# Side-chain changes in a minibinder against UPF0102 protein KHX55_00645

## The starting design

The starting design was a 93-residue minibinder set against UPF0102 protein KHX55_00645 from Pseudomonadota. All structures and binding effects described here were computed predictions, not measurements.

Target sequence: MNNYHAGHFAEKIARWFLFFKGYRLIAQNYITGRGTNAGEVDLIVCRGKTLVFVEVKKRSSPERAAYAVLPAQQRRIRRAAEVFLAKHPQFKDYNIRFDAFLVCFPCRFLHLISVF

Starting binder: EFEEFGFDDDETDFSFSRRQRRLYERIAELKREDEDFDLEDLLEIAVEAIKERGSNSRSDFYVFLVVLIVVFPDIDDEEIYRQFRELRRRVAQ

Here is the predicted structure of the unmutated complex.
């Protein structure tokens, strides 16, 4: 079997790309709640006074960037952000941003800023 | 020290060039063919490729990152960091 599955590496690649852009990792695989009220997001990072919730997506084609994060997933990410901020008041005055990181393995990578 | 990698603007749409794609494919083949192919071998190839190109160090570092993670799937974060520090050091020579 393929010893490097693209889906298993996408988050690590995203995390290191963001690190080299100056972002500091705050949390990864943040999950809260359950059922229809569950929140989840792949990465929480910060740079300066901006806290960023990043969803990492594997795509077969970069042409689908406009559909990077579907509405149902956006709601789950926003829920994760609400819970995270309530539990971490040191970030209450930060700018909040929601990004996507698309991995079109092996050769193309897109960091989409403020996608929702 | 991480600031030395050159913080970028907030936008990334990054793709391998044709040359970088061929290099990635060649490294993957070398790893399959030689069980002794290791991190030092990858690093030497990357340094040579970057010096041959001359000046676009950011793109080459991202290619190195991807190749490193994919070709050595068990690599941990400490080793990734060490490899990047060493790459930057050798390329700066």
């Amino acid at each position: 079997m393929n010893n490097y599955h693209a889906g298993h590496f996408a988050e690590k690649i995203a995390r290191w790309f963001l690190f080299f852009k100056g972002y500091r990792l705050i949390a990864q695989n943040y999950i809260t709640g359950r059922g229809t009220n569950a929140g989840e997001v792949d990465l929480i990072v910060c740079r300066g006074k901006t806290l960023v919730f990043v969803e990492v997506k594997k795509r077969s084609s970069p042409e689908r960037a406009a559909y990077a994060v579907l509405p149902a997933q956006q709601r789950r990410i926003r829920r994760a952000a609400e819970v995270f901020l309530a539990k971490h008041p040191q970030f209450k005055d930060y700018n909040i941003r929601f990004d996507a990181f698309l991995v079109c393995f092996p050769c193309r990578f897109l960091h989409l800023i403020s996608v929702f | 020290e991480f600031e030395e990698f050159g913080f970028d603007d907030d936008e990334t749409d990054f793709s391998f060039s044709r040359r970088q794609r061929r290099l990635y494919e060649r490294i993957a083949e070398l790893k399959r063919e030689d069980e002794d192919f290791d991190l030092e071998d990858l690093l030497e190839i990357a340094v040579e490729a970057i010096k041959e190109r001359g000046s676009n160090s950011r793109s080459d570092f991202y290619v190195f990152l991807v190749v490193l993670i994919v070709v050595f799937p068990d690599i941990d974060d400490e080793e990734i960091y060490r490899q990047f520090r060493e790459l930057r050091r050798r390329v700066a020579q």

The binder's long opening loop ran beside a target strand, with its Thr12, Phe14 and Phe16 forming backbone hydrogen bonds to target His111, Phe109 and Cys107. Its third and fourth helices covered an aromatic-rich target helix bearing Phe9, Trp16, Phe17 and Phe20. Salt bridges joined binder Asp13 to target Arg108 and binder Asp77 to target Arg15.

## Step 1: aspartate 77 to methionine

Changing aspartate 77 to methionine weakened predicted binding. From the fourth helix, aspartate had formed a salt bridge with target Arg15 and a hydrogen bond with Trp16. Methionine lay against target Trp16 and Phe19 but lost both polar bonds, which apparently mattered more than the added hydrophobic contact. The starting design was kept.

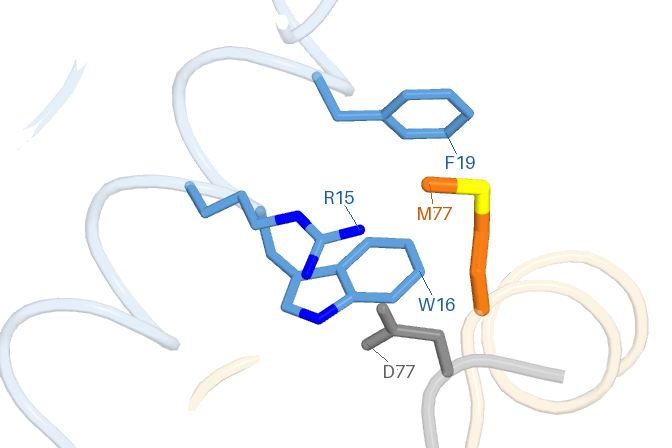
Aspartate 77 to methionine beside target Arg15, Trp16 and Phe19, with the old side chain gray, the new one orange and target residues blue. Throughout, dashed lines are the polar contacts of just the one model drawn; some don't hold up in repeat predictions, and the text doesn't count them.

## Step 2: aspartate 13 to alanine and valine 66 to alanine

For aspartate 13 to alanine with valine 66 to alanine, the predicted verdict was worse. The loop lost its salt bridge to target Arg108, while Ala66, in the third helix, still reached target Phe109 but no longer Ile13. Either truncation could have been responsible.

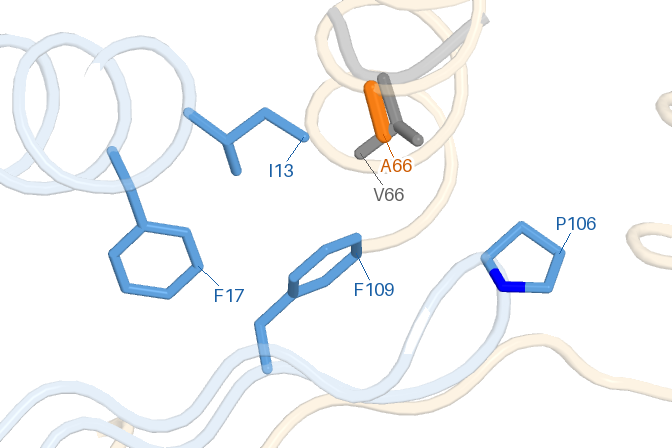
Valine 66 to alanine near target Ile13, Phe17 and Phe109.

## Step 3: phenylalanine 16 to tryptophan and aspartate 77 to tryptophan

Once phenylalanine 16 and aspartate 77 both became tryptophan, the predicted interaction was severely undermined. The original residues had engaged target Cys107 and target Arg15 and Trp16, respectively. The variant could not be placed reliably on the target, so no new contacts were available to explain the result.

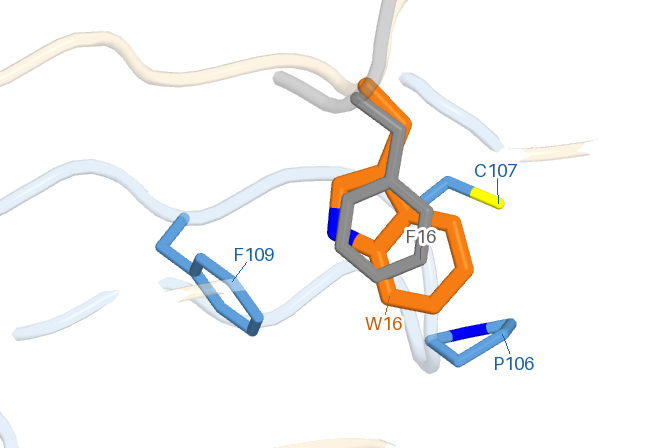
Phenylalanine 16 to tryptophan near target Pro106, Cys107 and Phe109.

## Step 4: threonine 12 to methionine and phenylalanine 16 to tryptophan

Bearing threonine 12 to methionine and phenylalanine 16 to tryptophan, the binder was predicted to bind about as strongly as before. Met12 traded a hydrogen bond to target Lys21 for contact with Phe101, Phe109 and His111. The new tryptophan reached target Pro106, which binder Tyr24 released. Neither change was kept, but tolerance of this tryptophan cast suspicion on position 77 in step 3.

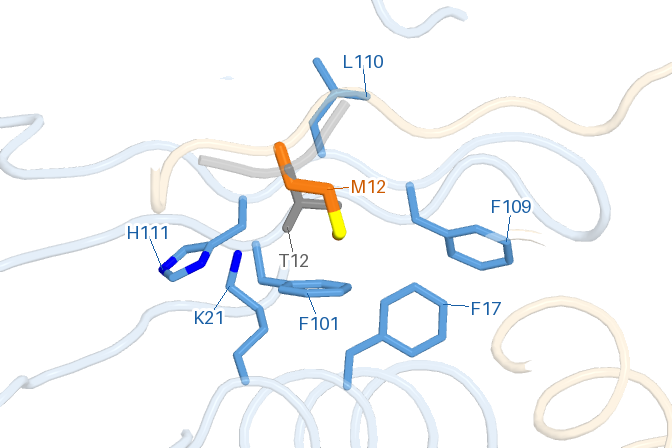
Threonine 12 to methionine among target Phe17, Lys21, Phe101, Phe109 and His111.

## Step 5: phenylalanine 14 to tyrosine and tyrosine 62 to arginine

Changing phenylalanine 14 to tyrosine and tyrosine 62 to arginine strengthened predicted binding. Tyr14 kept its ring against target Phe17 and its backbone bond to Phe109, and added a hydrogen bond to Lys21. Arg62, in the third helix, only grazed target Phe17, where tyrosine had rested, and the binder's Asp13 salt bridge disappeared. Tyrosine's hydroxyl plausibly suited a site where aromatic surface met a lysine, although neither change was tested alone. Both were carried forward in the best design so far.

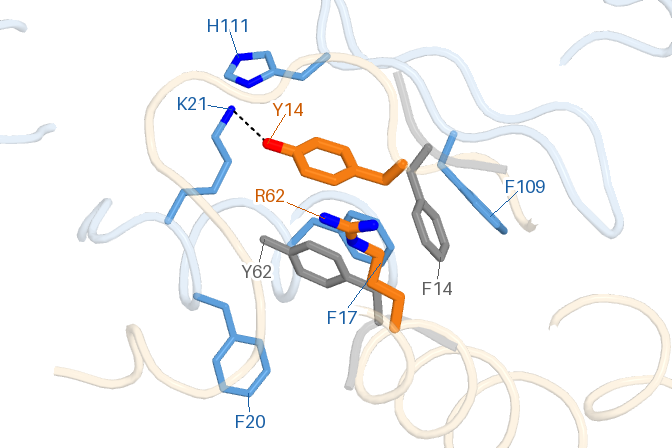
Phenylalanine 14 to tyrosine and tyrosine 62 to arginine near target Phe17, Lys21 and Phe109.

## Step 6: serine 15 to arginine and phenylalanine 16 to leucine

Serine 15 to arginine with phenylalanine 16 to leucine came out worse in the prediction. Serine had hydrogen-bonded to target Arg108 and the Phe109 backbone; arginine lost both bonds and brought a like charge near Arg108. Leu16 retained its hold on target Cys107 but lost Phe109. The pair was dropped.

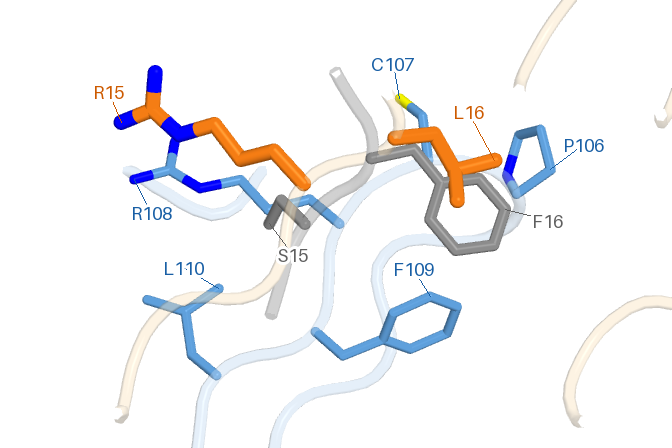
Serine 15 to arginine and phenylalanine 16 to leucine beside target Cys107, Arg108 and Phe109.

## Step 7: serine 15 to arginine

With only serine 15 changed to arginine, the predicted interaction was essentially preserved. The same hydrogen bonds vanished, but binder Asp13 regained its salt bridge to target Arg108, perhaps compensating. This implicated the leucine in step 6. Serine stayed.

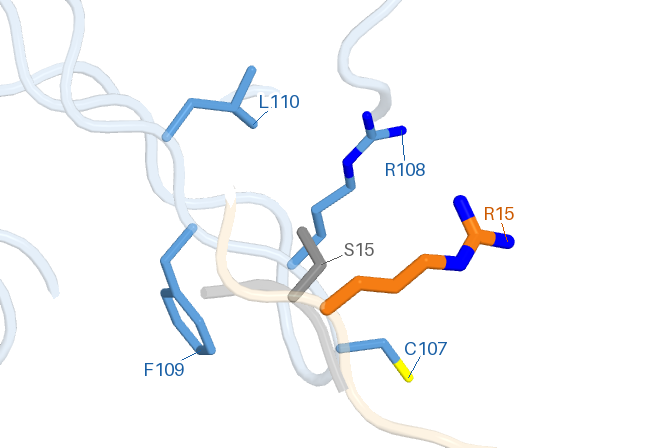
Serine 15 to arginine beside target Arg108 and Phe109.

## Step 8: phenylalanine 7 to leucine

Carrying phenylalanine 7 to leucine, the binder showed little difference in predicted strength. This loop position lost target Phe20 but still touched Phe17 and Lys21, so a smaller hydrophobic side chain seemed adequate. The change was not adopted.

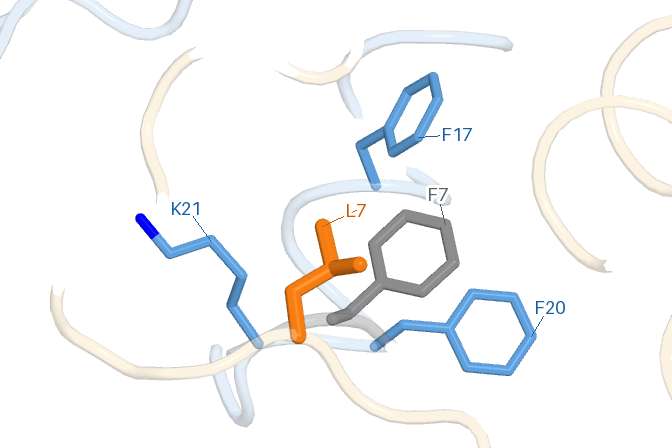
Phenylalanine 7 to leucine near target Phe17, Phe20 and Lys21.

## Step 9: leucine 65 to valine

Changing leucine 65 to valine reduced predicted binding. From the third helix, leucine had spanned target Trp16, Phe17 and Phe20. Valine lost Phe17 and was probably too short to fill this aromatic patch, so leucine remained.

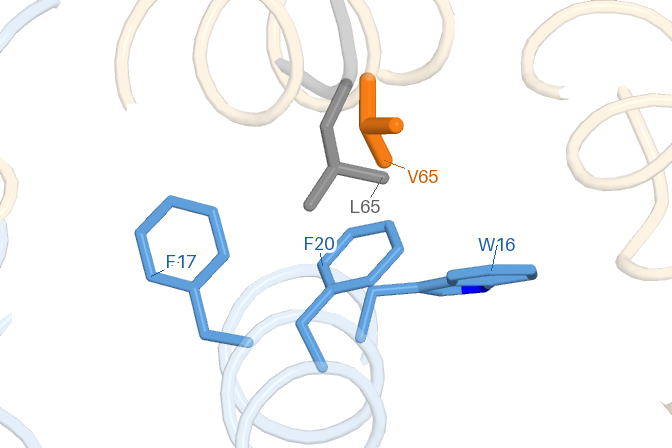
Leucine 65 to valine against target Trp16, Phe17 and Phe20.

## Step 10: phenylalanine 61 to tyrosine

For phenylalanine 61 to tyrosine, the computed result was better. Neither residue made steady contact with the target from this third-helix position, so the contacts did not explain the gain. Tyr61 joined Tyr14 and Arg62 in the best design so far.

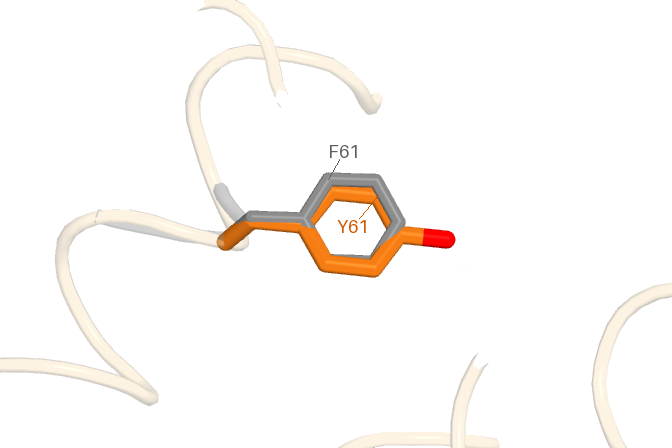
Phenylalanine 61 to tyrosine, with no target residue close enough to be drawn.

## Step 11: serine 15 to arginine and phenylalanine 16 to leucine

When serine 15 to arginine and phenylalanine 16 to leucine were made in the updated design, the predicted interaction was undermined. Again Arg15 of the binder lost serine's hydrogen bonds and Leu16 lost target Phe109, echoing step 6.

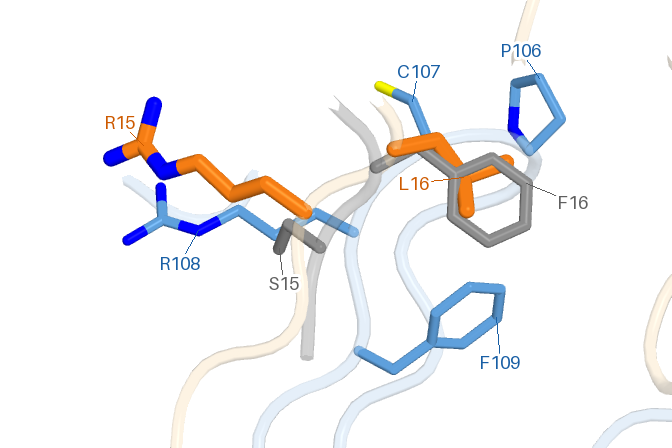
Serine 15 to arginine and phenylalanine 16 to leucine near target Cys107, Arg108 and Phe109.

## Step 12: threonine 12 to glycine and phenylalanine 16 to leucine

With threonine 12 to glycine and phenylalanine 16 to leucine, the binder was expected to bind less strongly. Both positions kept their contacts, including backbone bonds to target His111 and Cys107, although binder Glu11 lost its hydrogen bond to target Lys21. Glycine may have loosened the loop, or leucine may have fitted less well than a ring.

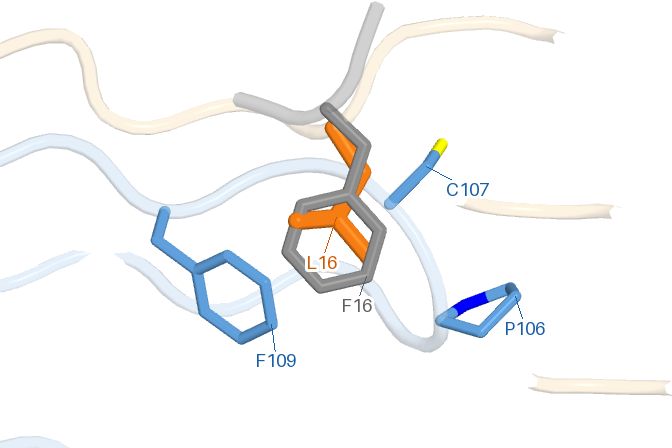
Phenylalanine 16 to leucine beside target Pro106, Cys107 and Phe109.

## Step 13: phenylalanine 84 to tyrosine

Changing phenylalanine 84 to tyrosine weakened modelled binding. Both rings lay against target Phe20 from the fourth helix. The contacts offered no clear explanation, though a hydroxyl can be costly in nonpolar surroundings.

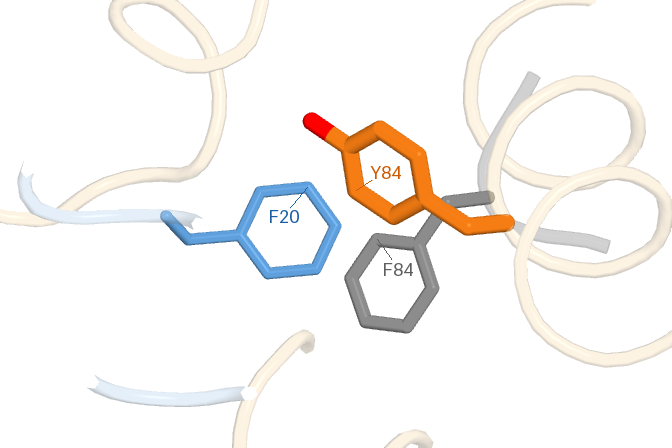
Phenylalanine 84 to tyrosine against target Phe20.

## Step 14: tyrosine 24 to phenylalanine and aspartate 77 to histidine

Tyrosine 24 to phenylalanine with aspartate 77 to histidine was predicted to be far worse. Position 24, in the first helix, lost target Pro106. His77 hydrogen-bonded to target Arg15 but lost the salt bridge and the hydrogen bond to Trp16. The effects could not be separated, but the result was consistent with a preference for aspartate at 77.

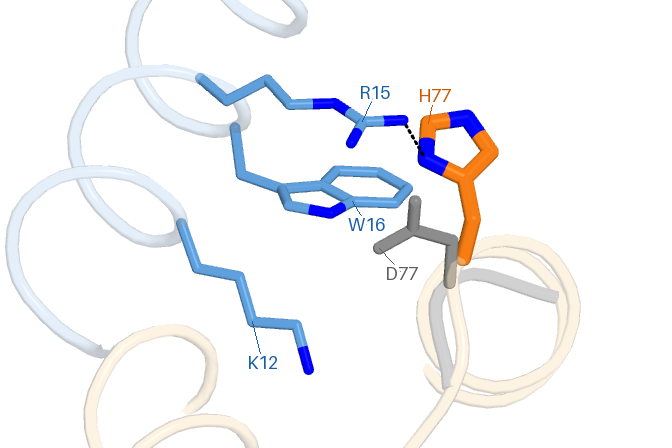
Aspartate 77 to histidine near target Lys12, Arg15 and Trp16.

## Step 15: threonine 12 to glycine and leucine 65 to valine

Once threonine 12 became glycine and leucine 65 became valine, the predicted interaction was greatly weakened. Gly12 kept its backbone bond to target His111, while Val65 again lost target Phe17. The drop exceeded that for valine alone in step 9, suggesting an added cost from glycine.

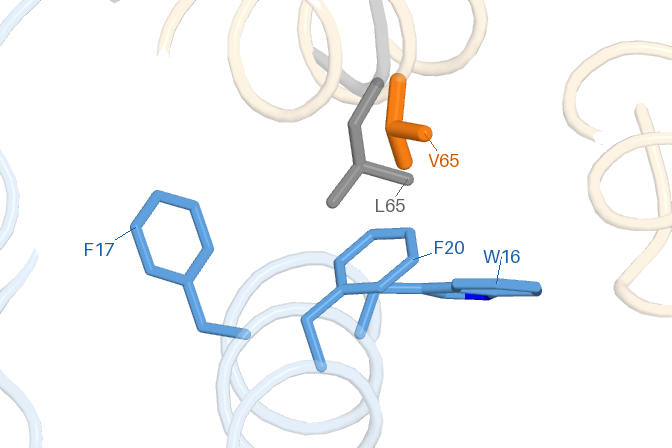
Leucine 65 to valine near target Trp16, Phe17 and Phe20.

## Step 16: valine 70 to tyrosine

Bearing valine 70 to tyrosine, the binder was predicted to bind less strongly. Both third-helix side chains touched target Phe9 and Phe105, but binder Ile69 lost target Trp16 and binder Pro73 lost target Phe9. The larger ring may have displaced its neighbours.

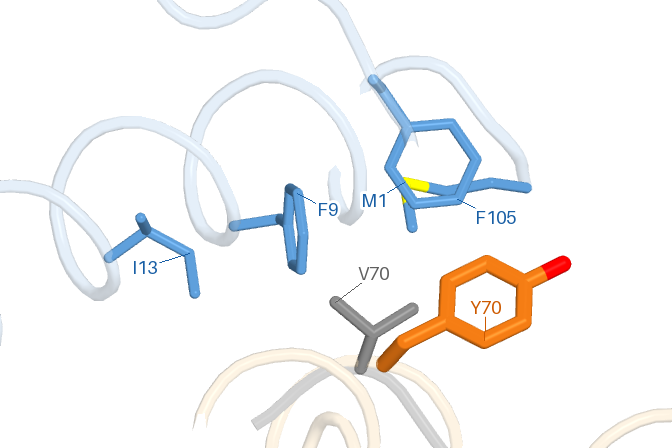
Valine 70 to tyrosine near target Phe9, Ile13 and Phe105.

## Step 17: serine 57 to leucine

Changing serine 57 to leucine lowered predicted binding. Neither residue steadily touched the target from the third helix. Binder Ile69 lost target Trp16, but the contacts gave no direct cause.

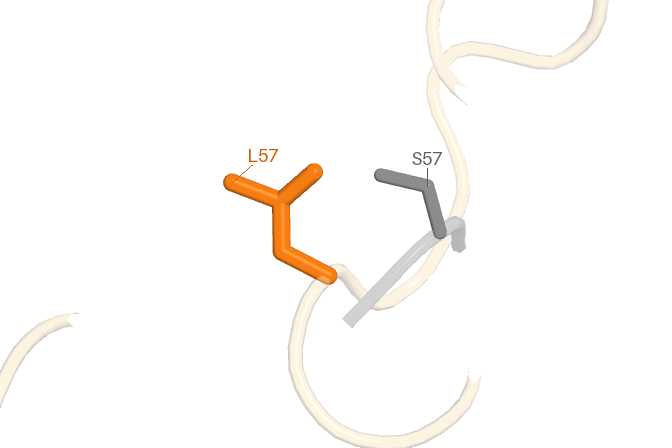
Serine 57 to leucine, with no target residue near enough to be drawn.

## Step 18: glutamate 11 to leucine and isoleucine 69 to glycine

For glutamate 11 to leucine with isoleucine 69 to glycine, the predicted verdict was far worse. Leu11 kept the loop's backbone bond to target Lys21. Ile69 had nestled among target Phe9, Lys12, Ile13 and Trp16, whereas glycine only brushed Phe9 and Trp16. An emptied hydrophobic site and a less stable helix were likely causes, though this change was not isolated.

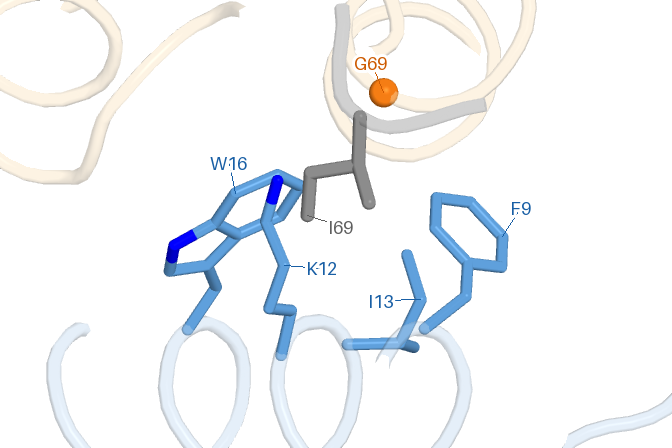
Isoleucine 69 to glycine among target Phe9, Lys12, Ile13 and Trp16.

## The final design

The overall best design came from step 10 and carried phenylalanine 14 to tyrosine, phenylalanine 61 to tyrosine and tyrosine 62 to arginine. It was predicted to bind far better than the start, with a confidently modelled interface.

Final binder: EFEEFGFDDDETDYSFSRRQRRLYERIAELKREDEDFDLEDLLEIAVEAIKERGSNSRSDYRVFLVVLIVVFPDIDDEEIYRQFRELRRRVAQ

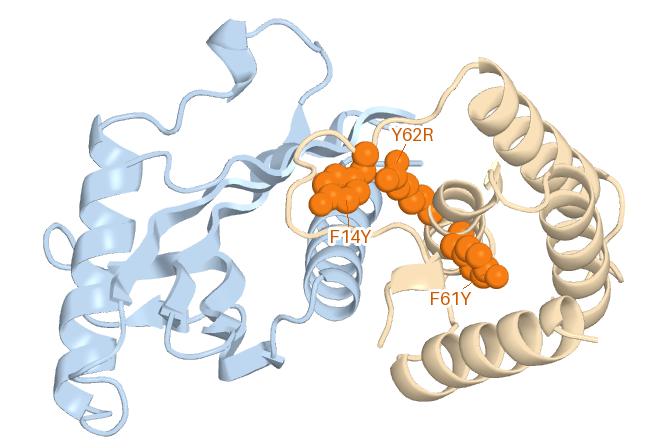
The final complex, with the target pale blue, the binder pale orange and the changed side chains as orange spheres.

## What the target wants from a binder

The predictions favored a binder that paired its backbone with the target strand through positions 12, 14 and 16, with an aromatic ring at 16 and, alongside Arg62, a tyrosine at 14 reaching target Lys21. Against the target helix, they favored binder Leu65, Ile69, a compact Val70 and Phe84, with Asp77 engaging target Arg15 and Trp16. Tyrosine at 61 and serine at 57 were preferred without steady target contact, while positions 7 and 15 tolerated the substitutions tried.

They argued against replacing Asp77, shortening the hydrophobic side chains of the third helix and putting tyrosine at 70 or 84. Leucine at 16 and glycine at 12 also appeared unfavorable, although both were tested only in combination with other changes.